Engineer: The target is archaeal ribonuclease P protein component 4: MRRRKDAQKARDLALQRMERLFSLAAAAAQELHPERSDRYVQIARQISTRTRVRMPRHLKRLFCKHCGGFLSPSSARVRLHDGVLTSTCLRCEKQTRRPYYAKKGANAR

The starting nanobody, numbered sequentially, is: QLQLVESGGGLVQAGGSMRLSCAASRNIVGYMMGWHRQAPGKQRELVAKIDFWLPEYADSVKGRFTISRDNTKNTVYLQMNSLKVEDTAVYYCAAYSYYDGKEYWGQGTQVTVSS

In silico complex, binder last:
Amino acid sequence: MRRRKDAQKARDLALQRMERLFSLAAAAAQELHPERSDRYVQIARQISTRTRVRMPRHLKRLFCKHCGGFLSPSSARVRLHDGVLTSTCLRCEKQTRRPYYAKKGANAR
Amino acid sequence: QLQLVESGGGLVQAGGSMRLSCAASRNIVGYMMGWHRQAPGKQRELVAKIDFWLPEYADSVKGRFTISRDNTKNTVYLQMNSLKVEDTAVYYCAAYSYYDGKEYWGQGTQVTVSS
Repeated sequence: MRRRKDAQKARDLALQRMERLFSLAAAAAQELHPERSDRYVQIARQISTRTRVRMPRHLKRLFCKHCGGFLSPSSARVRLHDGVLTSTCLRCEKQTRRPYYAKKGANAR
Repeated sequence: QLQLVESGGGLVQAGGSMRLSCAASRNIVGYMMGWHRQAPGKQRELVAKIDFWLPEYADSVKGRFTISRDNTKNTVYLQMNSLKVEDTAVYYCAAYSYYDGKEYWGQGTQVTVSS
């Protein structure tokens, strides 16, 4: 039976890999390679499934839950109103609304 | 955990330009990044922030300052154009973590705008 410390290391590694893949997806989209950005998202989702590590909420908002594509300035319309972030996927035209907690403490210090 | 190091500050004449950089010690995808400034005798104020690709600016700098990020270099920039003496301050890089809700701050870089 593996020690609890080893399980925590495996979880941390999976999270780091998912974060790196979303960074690569953002770079690929900026370089006008949407097919690469979508592939990076697909890989990150597969890591989440295979390792049973839940994808963090801030990464979940970076792809369309309906069609699976990476959301970028060119593939999504994003609006913030009254603390609600509304994202429209321009590929499938479906919307997702989420609470947006930007920085109630951001000007502390 | 997250370490932030600012660079690029210094002395510049009014009307000039300057670019500040903030190097992060790890991937910044999970963070909302921002620049704050504090002039002598004044409270620290938000200048600009960027949540992934979505920038927001203080009214006093709109049209003159541009925040951007390079996720492959874990670096955030503040391009400051048309500088005014009133922009003189210590500029701090800040990060808000979506993982734990904590804030992280750099040590600051001095920007001095002379007339």

Analyst: All structures and outcomes here are computed predictions, plausible but unverified by measurement.

Engineer: Binder F52 touches target A26, L62 and F70, and binder W53 touches target L71, S72, P73 and V78. Does the F52->I + W53->Q mutant bind more tightly or more loosely than the start?

Analyst: More loosely, by prediction. It has no reliable pose. Both side chains shrink, which may cost nonpolar packing, but either change could be responsible.

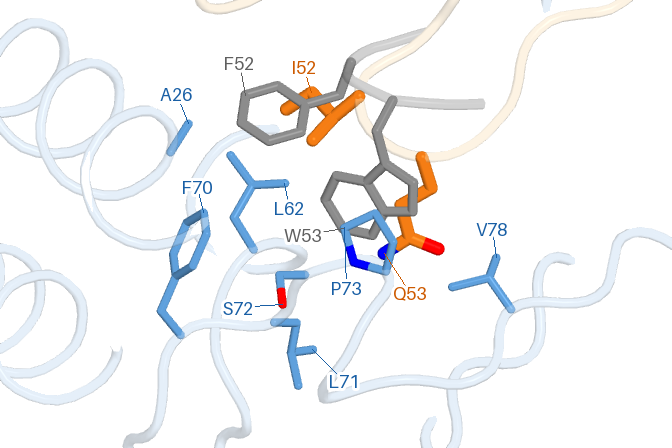
F52->I + W53->Q near target L62, F70 and P73, with old side chains gray, new ones orange and target residues blue. Throughout, dashed lines are the polar contacts of just the one model drawn; the text goes by what most predictions agree on, which may be fewer bonds.

Engineer: Binder V29 meets target S23, M32 meets target A102 and K103, and Y96 has no steady partner. Is V29->F + M32->E + Y96->L expected to enhance or reduce affinity?

Analyst: It is expected to reduce it. The mutant's placement is uncertain, so contacts cannot explain why.

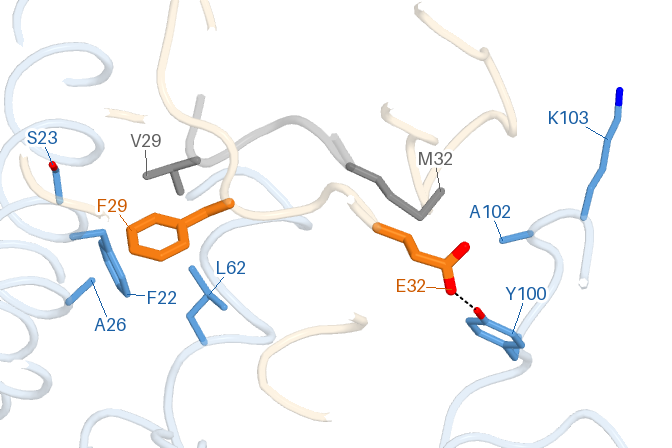
V29->F + M32->E with target S23, A102 and K103.

Engineer: Binder D51 forms a salt bridge with target R61 and a hydrogen bond with target Y100. L54 touches target V78, while Y99 hydrogen-bonds to target E19 and touches H58. Is D51->T + L54->V + Y99->V stronger or weaker than the start?

Analyst: Predicted weaker, with no dependable pose. Threonine cannot form the salt bridge, which may contribute.

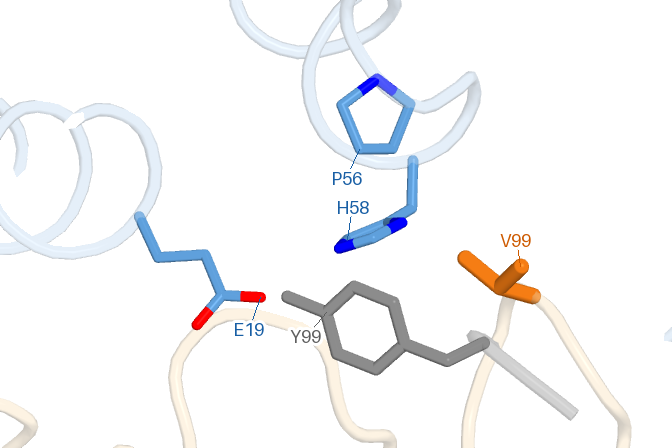
Y99->V with target E19, P56 and H58.

Engineer: Binder M32 lies against target A102 and K103, and Y99 against target E19 and H58. Sort M32->G + Y99->R: stronger binder, weaker binder or no change.

Analyst: A far stronger binder in the model, and both changes carry forward. G32 grazes target N107, R99 rests on target L15, and binder F52 gains target V78 and L85. Arginine may suit the acidic surroundings of E19, but the contacts neither explain so large a gain nor separate the changes.

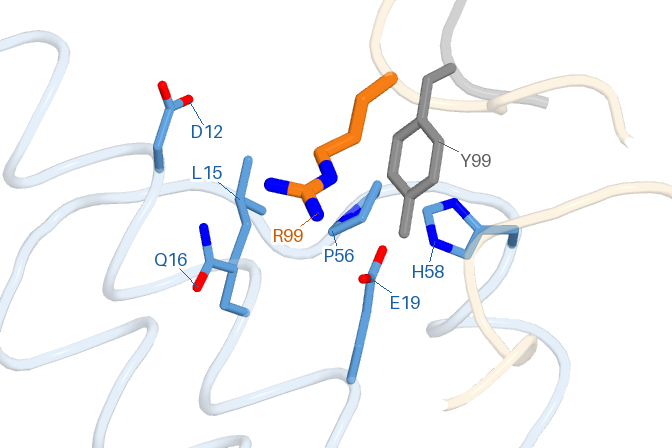
Y99->R with target D12, L15 and E19.

Engineer: Binder F52 now sits among target R61, L62, V78 and L85, with R99 on target L15. Is F52->G + R99->Y likely to make the binder stickier?

Analyst: No, it is predicted to be far less sticky, and its pose is unresolved. Glycine probably leaves that largely nonpolar patch uncovered.

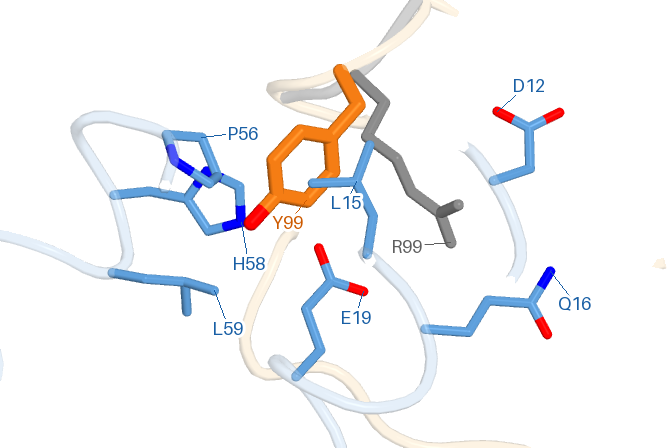
R99->Y with target L15, E19 and H58.

Engineer: Binder Y96 now touches target K103 and K104's neighbor G105, with F52 and R99 as before. Does F52->L + Y96->E + R99->Y bind more tightly or more loosely than the best design so far?

Analyst: Far more loosely, the model predicts. Without a trustworthy pose, the loss cannot be assigned to any one change.

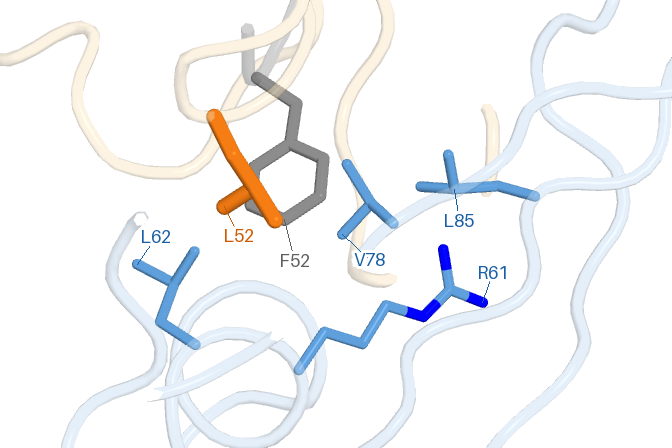
F52->L with target R61, L62, V78 and L85.

Engineer: Binder G34 grazes target N107, W53 covers target L71, S72, P73, A76 and V78, and R99 meets target L15. Should G34->N + W53->S + R99->L enhance or reduce affinity?

Analyst: A large reduction is expected. No clear pose emerges, though serine may be too short to reach the target loop that tryptophan covers.

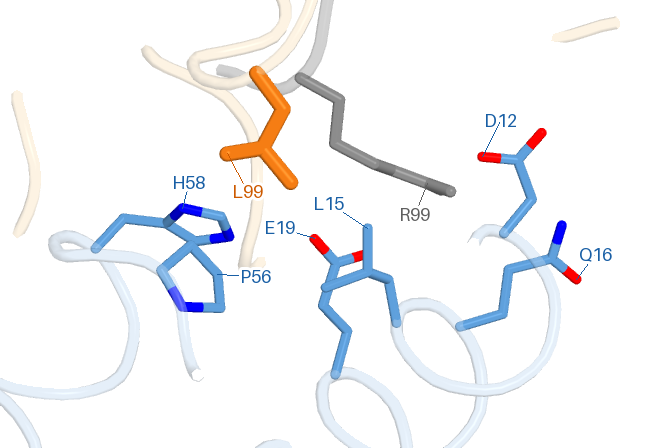
R99->L with target L15, Q16 and E19.

Engineer: Binder Y98 touches target H58 and hydrogen-bonds to R61, which binder F52 also contacts. Is F52->I + Y98->F stronger or weaker than the best design so far?

Analyst: Predicted far weaker, with uncertain placement. Phenylalanine lacks tyrosine's hydroxyl, and isoleucine, branching close to the backbone, may fit poorly at 52. Either could matter.

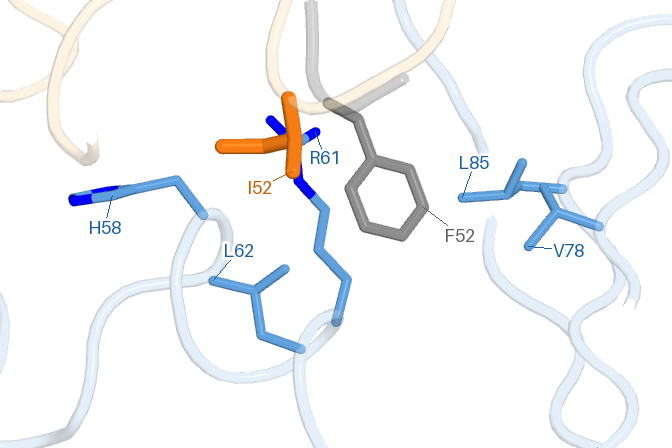
F52->I with target R61, L62, V78 and L85.

Engineer: Binder Y96 rests on target K103 and G105, and R99 on target L15. Where does Y96->D + R99->Y fall: stronger, weaker or no change?

Analyst: Essentially no predicted change, so it is not kept. The binder shifts: D96 forms a salt bridge with target K104, Y99 hydrogen-bonds to target R98, and binder H36 loses its bond to target A106. Gains and losses may cancel.

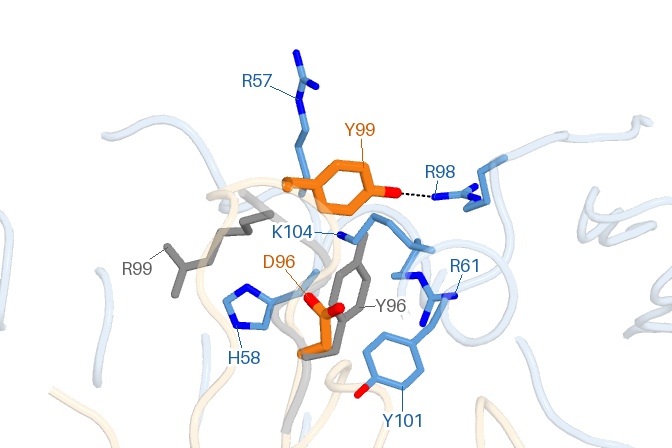
Y96->D + R99->Y with target R57, R98, Y101 and K104.

Engineer: Binder F52 occupies the patch around target L62, Y98 meets target H58 and R61, and R99 meets target L15. Is F52->S + Y98->W + R99->F likely to be stickier?

Analyst: No, far less sticky by prediction, and without a settled pose. A small polar serine probably suits that patch poorly, though the other changes may contribute.

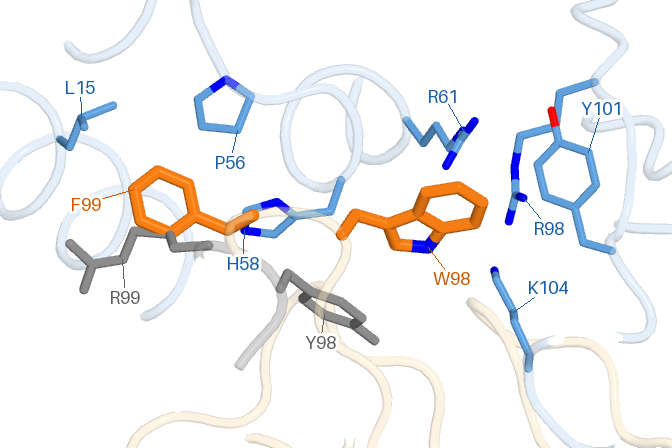
Y98->W + R99->F with target L15, H58 and R61.

Engineer: Binder G30 brushes target E19 and H58, D51 bonds with target R61 and Y100, and A95 brushes target A106. Is G30->R + D51->K + A95->V expected to be affinity-enhancing or affinity-reducing?

Analyst: Expected to be sharply reducing. The geometry is uncertain, but lysine at 51 could replace attraction to target R61 with repulsion.

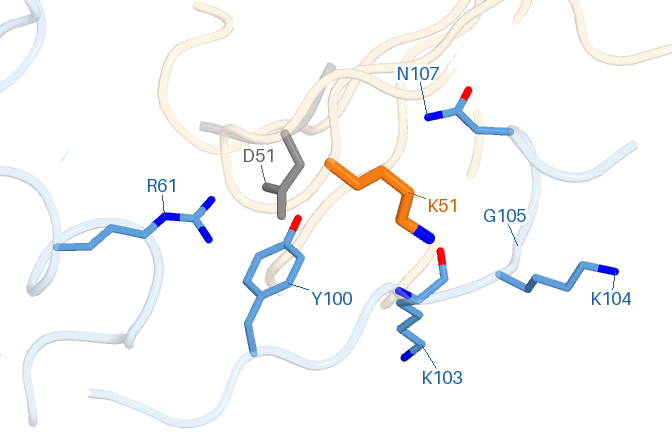
D51->K with target R61 and Y100.

Engineer: Binder G30 skims target E19 and H58, F52 contacts target R61, L62, V78 and L85, and binder D100 has no steady partner. Is G30->L + F52->L + D100->R stronger or weaker?

Analyst: Weaker in the model. The pose moves, with L30 against target E19 and L59, L52 keeping only target R61, and R100 still unpartnered. The new packing at 30 may not repay what is lost elsewhere.

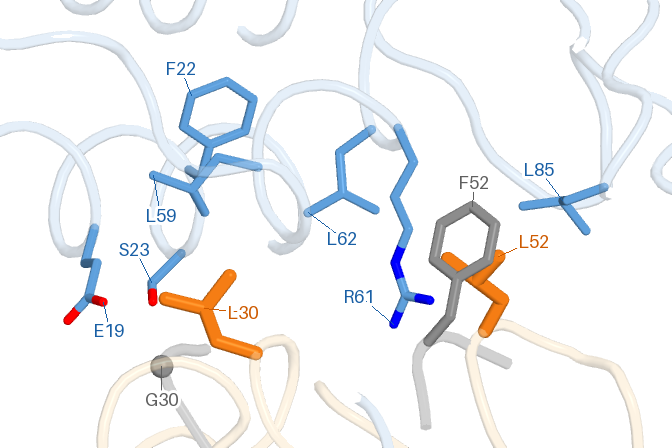
G30->L + F52->L with target E19, L59 and R61.

Engineer: Binder G32 grazes target N107, F52 fills the same patch, and E103 hydrogen-bonds to the backbone of target A106. Sort G32->M + F52->L + E103->D: stronger, weaker or no change.

Analyst: Predicted stronger, making it the best design so far. M32 touches target A102 and N107, bonding to the latter through its own backbone. D103 keeps the A106 bond and adds target G105, while L52 retains just target R61 and L85. A closer hold on the target's C-terminal tail may outweigh that reduced packing.

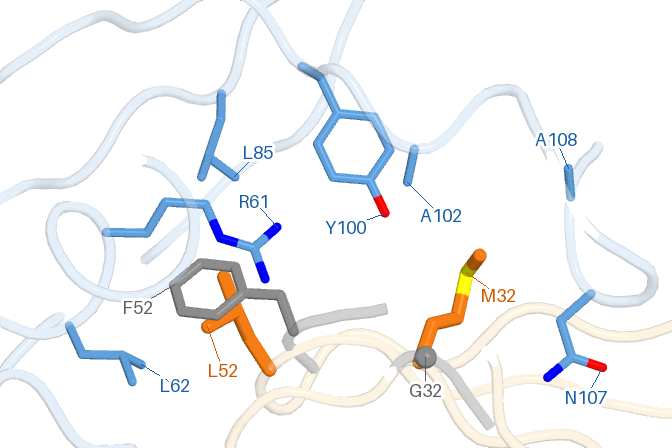
G32->M + F52->L with target R61, L85, A102 and N107.

Engineer: Binder D51 still bonds with target R61 and Y100, and A95 now brushes target N107. Is D51->Y + A95->P likely to make it stickier?

Analyst: No, it is expected to be far less sticky, and cannot be placed reliably. Tyrosine gives up the negative charge, and proline may distort the base of the binder's CDR3 loop.

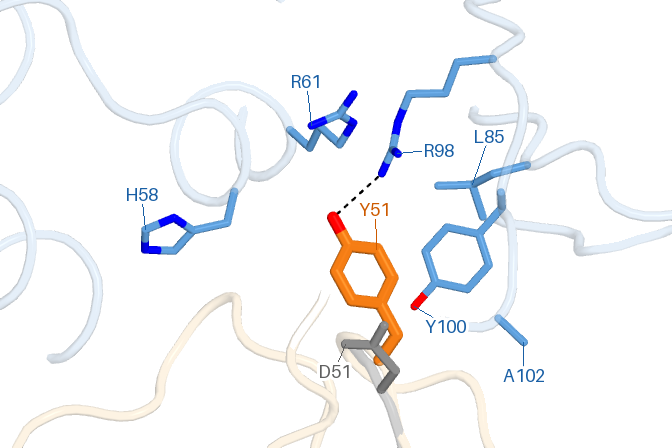
D51->Y with target R61 and Y100.

Engineer: Binder K49 and D103 hydrogen-bond to the target backbone at N107 and A106 respectively, and E56 forms a salt bridge with target R109. Does K49->R + E56->D + D103->K bind more tightly or more loosely?

Analyst: Far more loosely, by prediction. In a shifted pose, R49 bonds to target Y100, D56 and binder K103 make only glancing contact, and M32 loses target A102 and N107. Reversing the charge at 103 may disfavor the positively charged tail.

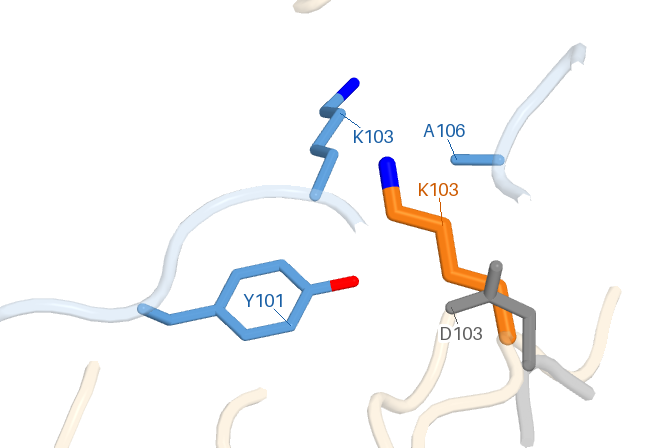
Binder D103->K with target Y101, K103 and A106.

Engineer: Binder D51 pairs with target R61, and W53 covers the target loop around P73. Should D51->L + W53->S enhance or reduce affinity?

Analyst: A large reduction is expected, with no well-defined pose. Losing both the salt bridge and the loop coverage is a plausible cause.

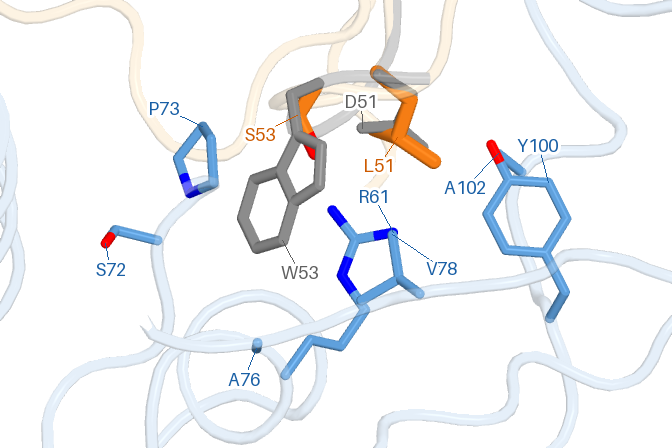
D51->L + W53->S with target R61, P73, V78 and Y100.

Engineer: Binder L52 touches target R61 and L85, and W53 touches target L71, S72, P73, A76 and V78. Is L52->F + W53->Q stronger or weaker than the best design so far?

Analyst: Predicted stronger, and both changes are kept. F52 regains target L62 and V78. Q53 hydrogen-bonds to the backbone of target L71 and S72 while touching P73 and V78, and binder L54 gains target L80 and L85. Glutamine seems to trade bulk for hydrogen bonds, suggesting that isoleucine is the liability in F52->I + W53->Q, although the backgrounds differ.

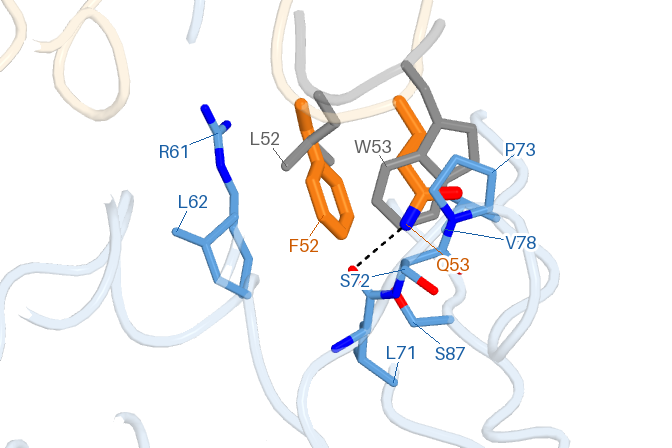
L52->F + W53->Q with target L62, L71, S72 and V78.

Engineer: Which design ranks best overall?

Analyst: The one differing from the start by W53->Q + Y99->R + E103->D, predicted to bind far more strongly: QLQLVESGGGLVQAGGSMRLSCAASRNIVGYMMGWHRQAPGKQRELVAKIDFQLPEYADSVKGRFTISRDNTKNTVYLQMNSLKVEDTAVYYCAAYSYRDGKDYWGQGTQVTVSS

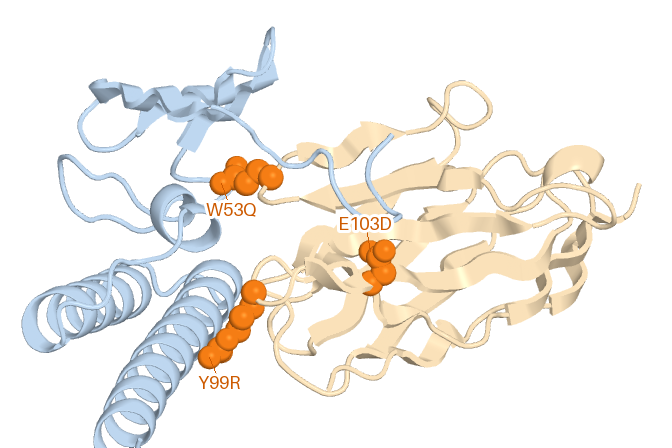
The final complex, with the target pale blue, the binder pale orange and side chains differing from the start as orange spheres.

Engineer: What does this target want from a binder?

Analyst: The predictions favor a CDR2 loop with aspartate at 51 for target R61 and Y100, and a large nonpolar side chain at 52, where phenylalanine makes broader contact than leucine. Glutamine at 53 can reach the backbone of target L71 and S72, while leucine at 54 covers target V78, L80 and L85.

They also favor binder Y98 against target H58 and R61, and arginine at 99, which forms a salt bridge with target E19 in the final design. Binder M32, H36, K49 and an acidic residue at 103 hold the target's tail around A106 and N107 through packing and hydrogen bonds.

Predicted binding suffers in mutants that lose the acid at 51, put glycine, serine or isoleucine at 52, shorten 53 to serine, or place lysine at 103. Every mutant combines changes, so each preference remains an inference.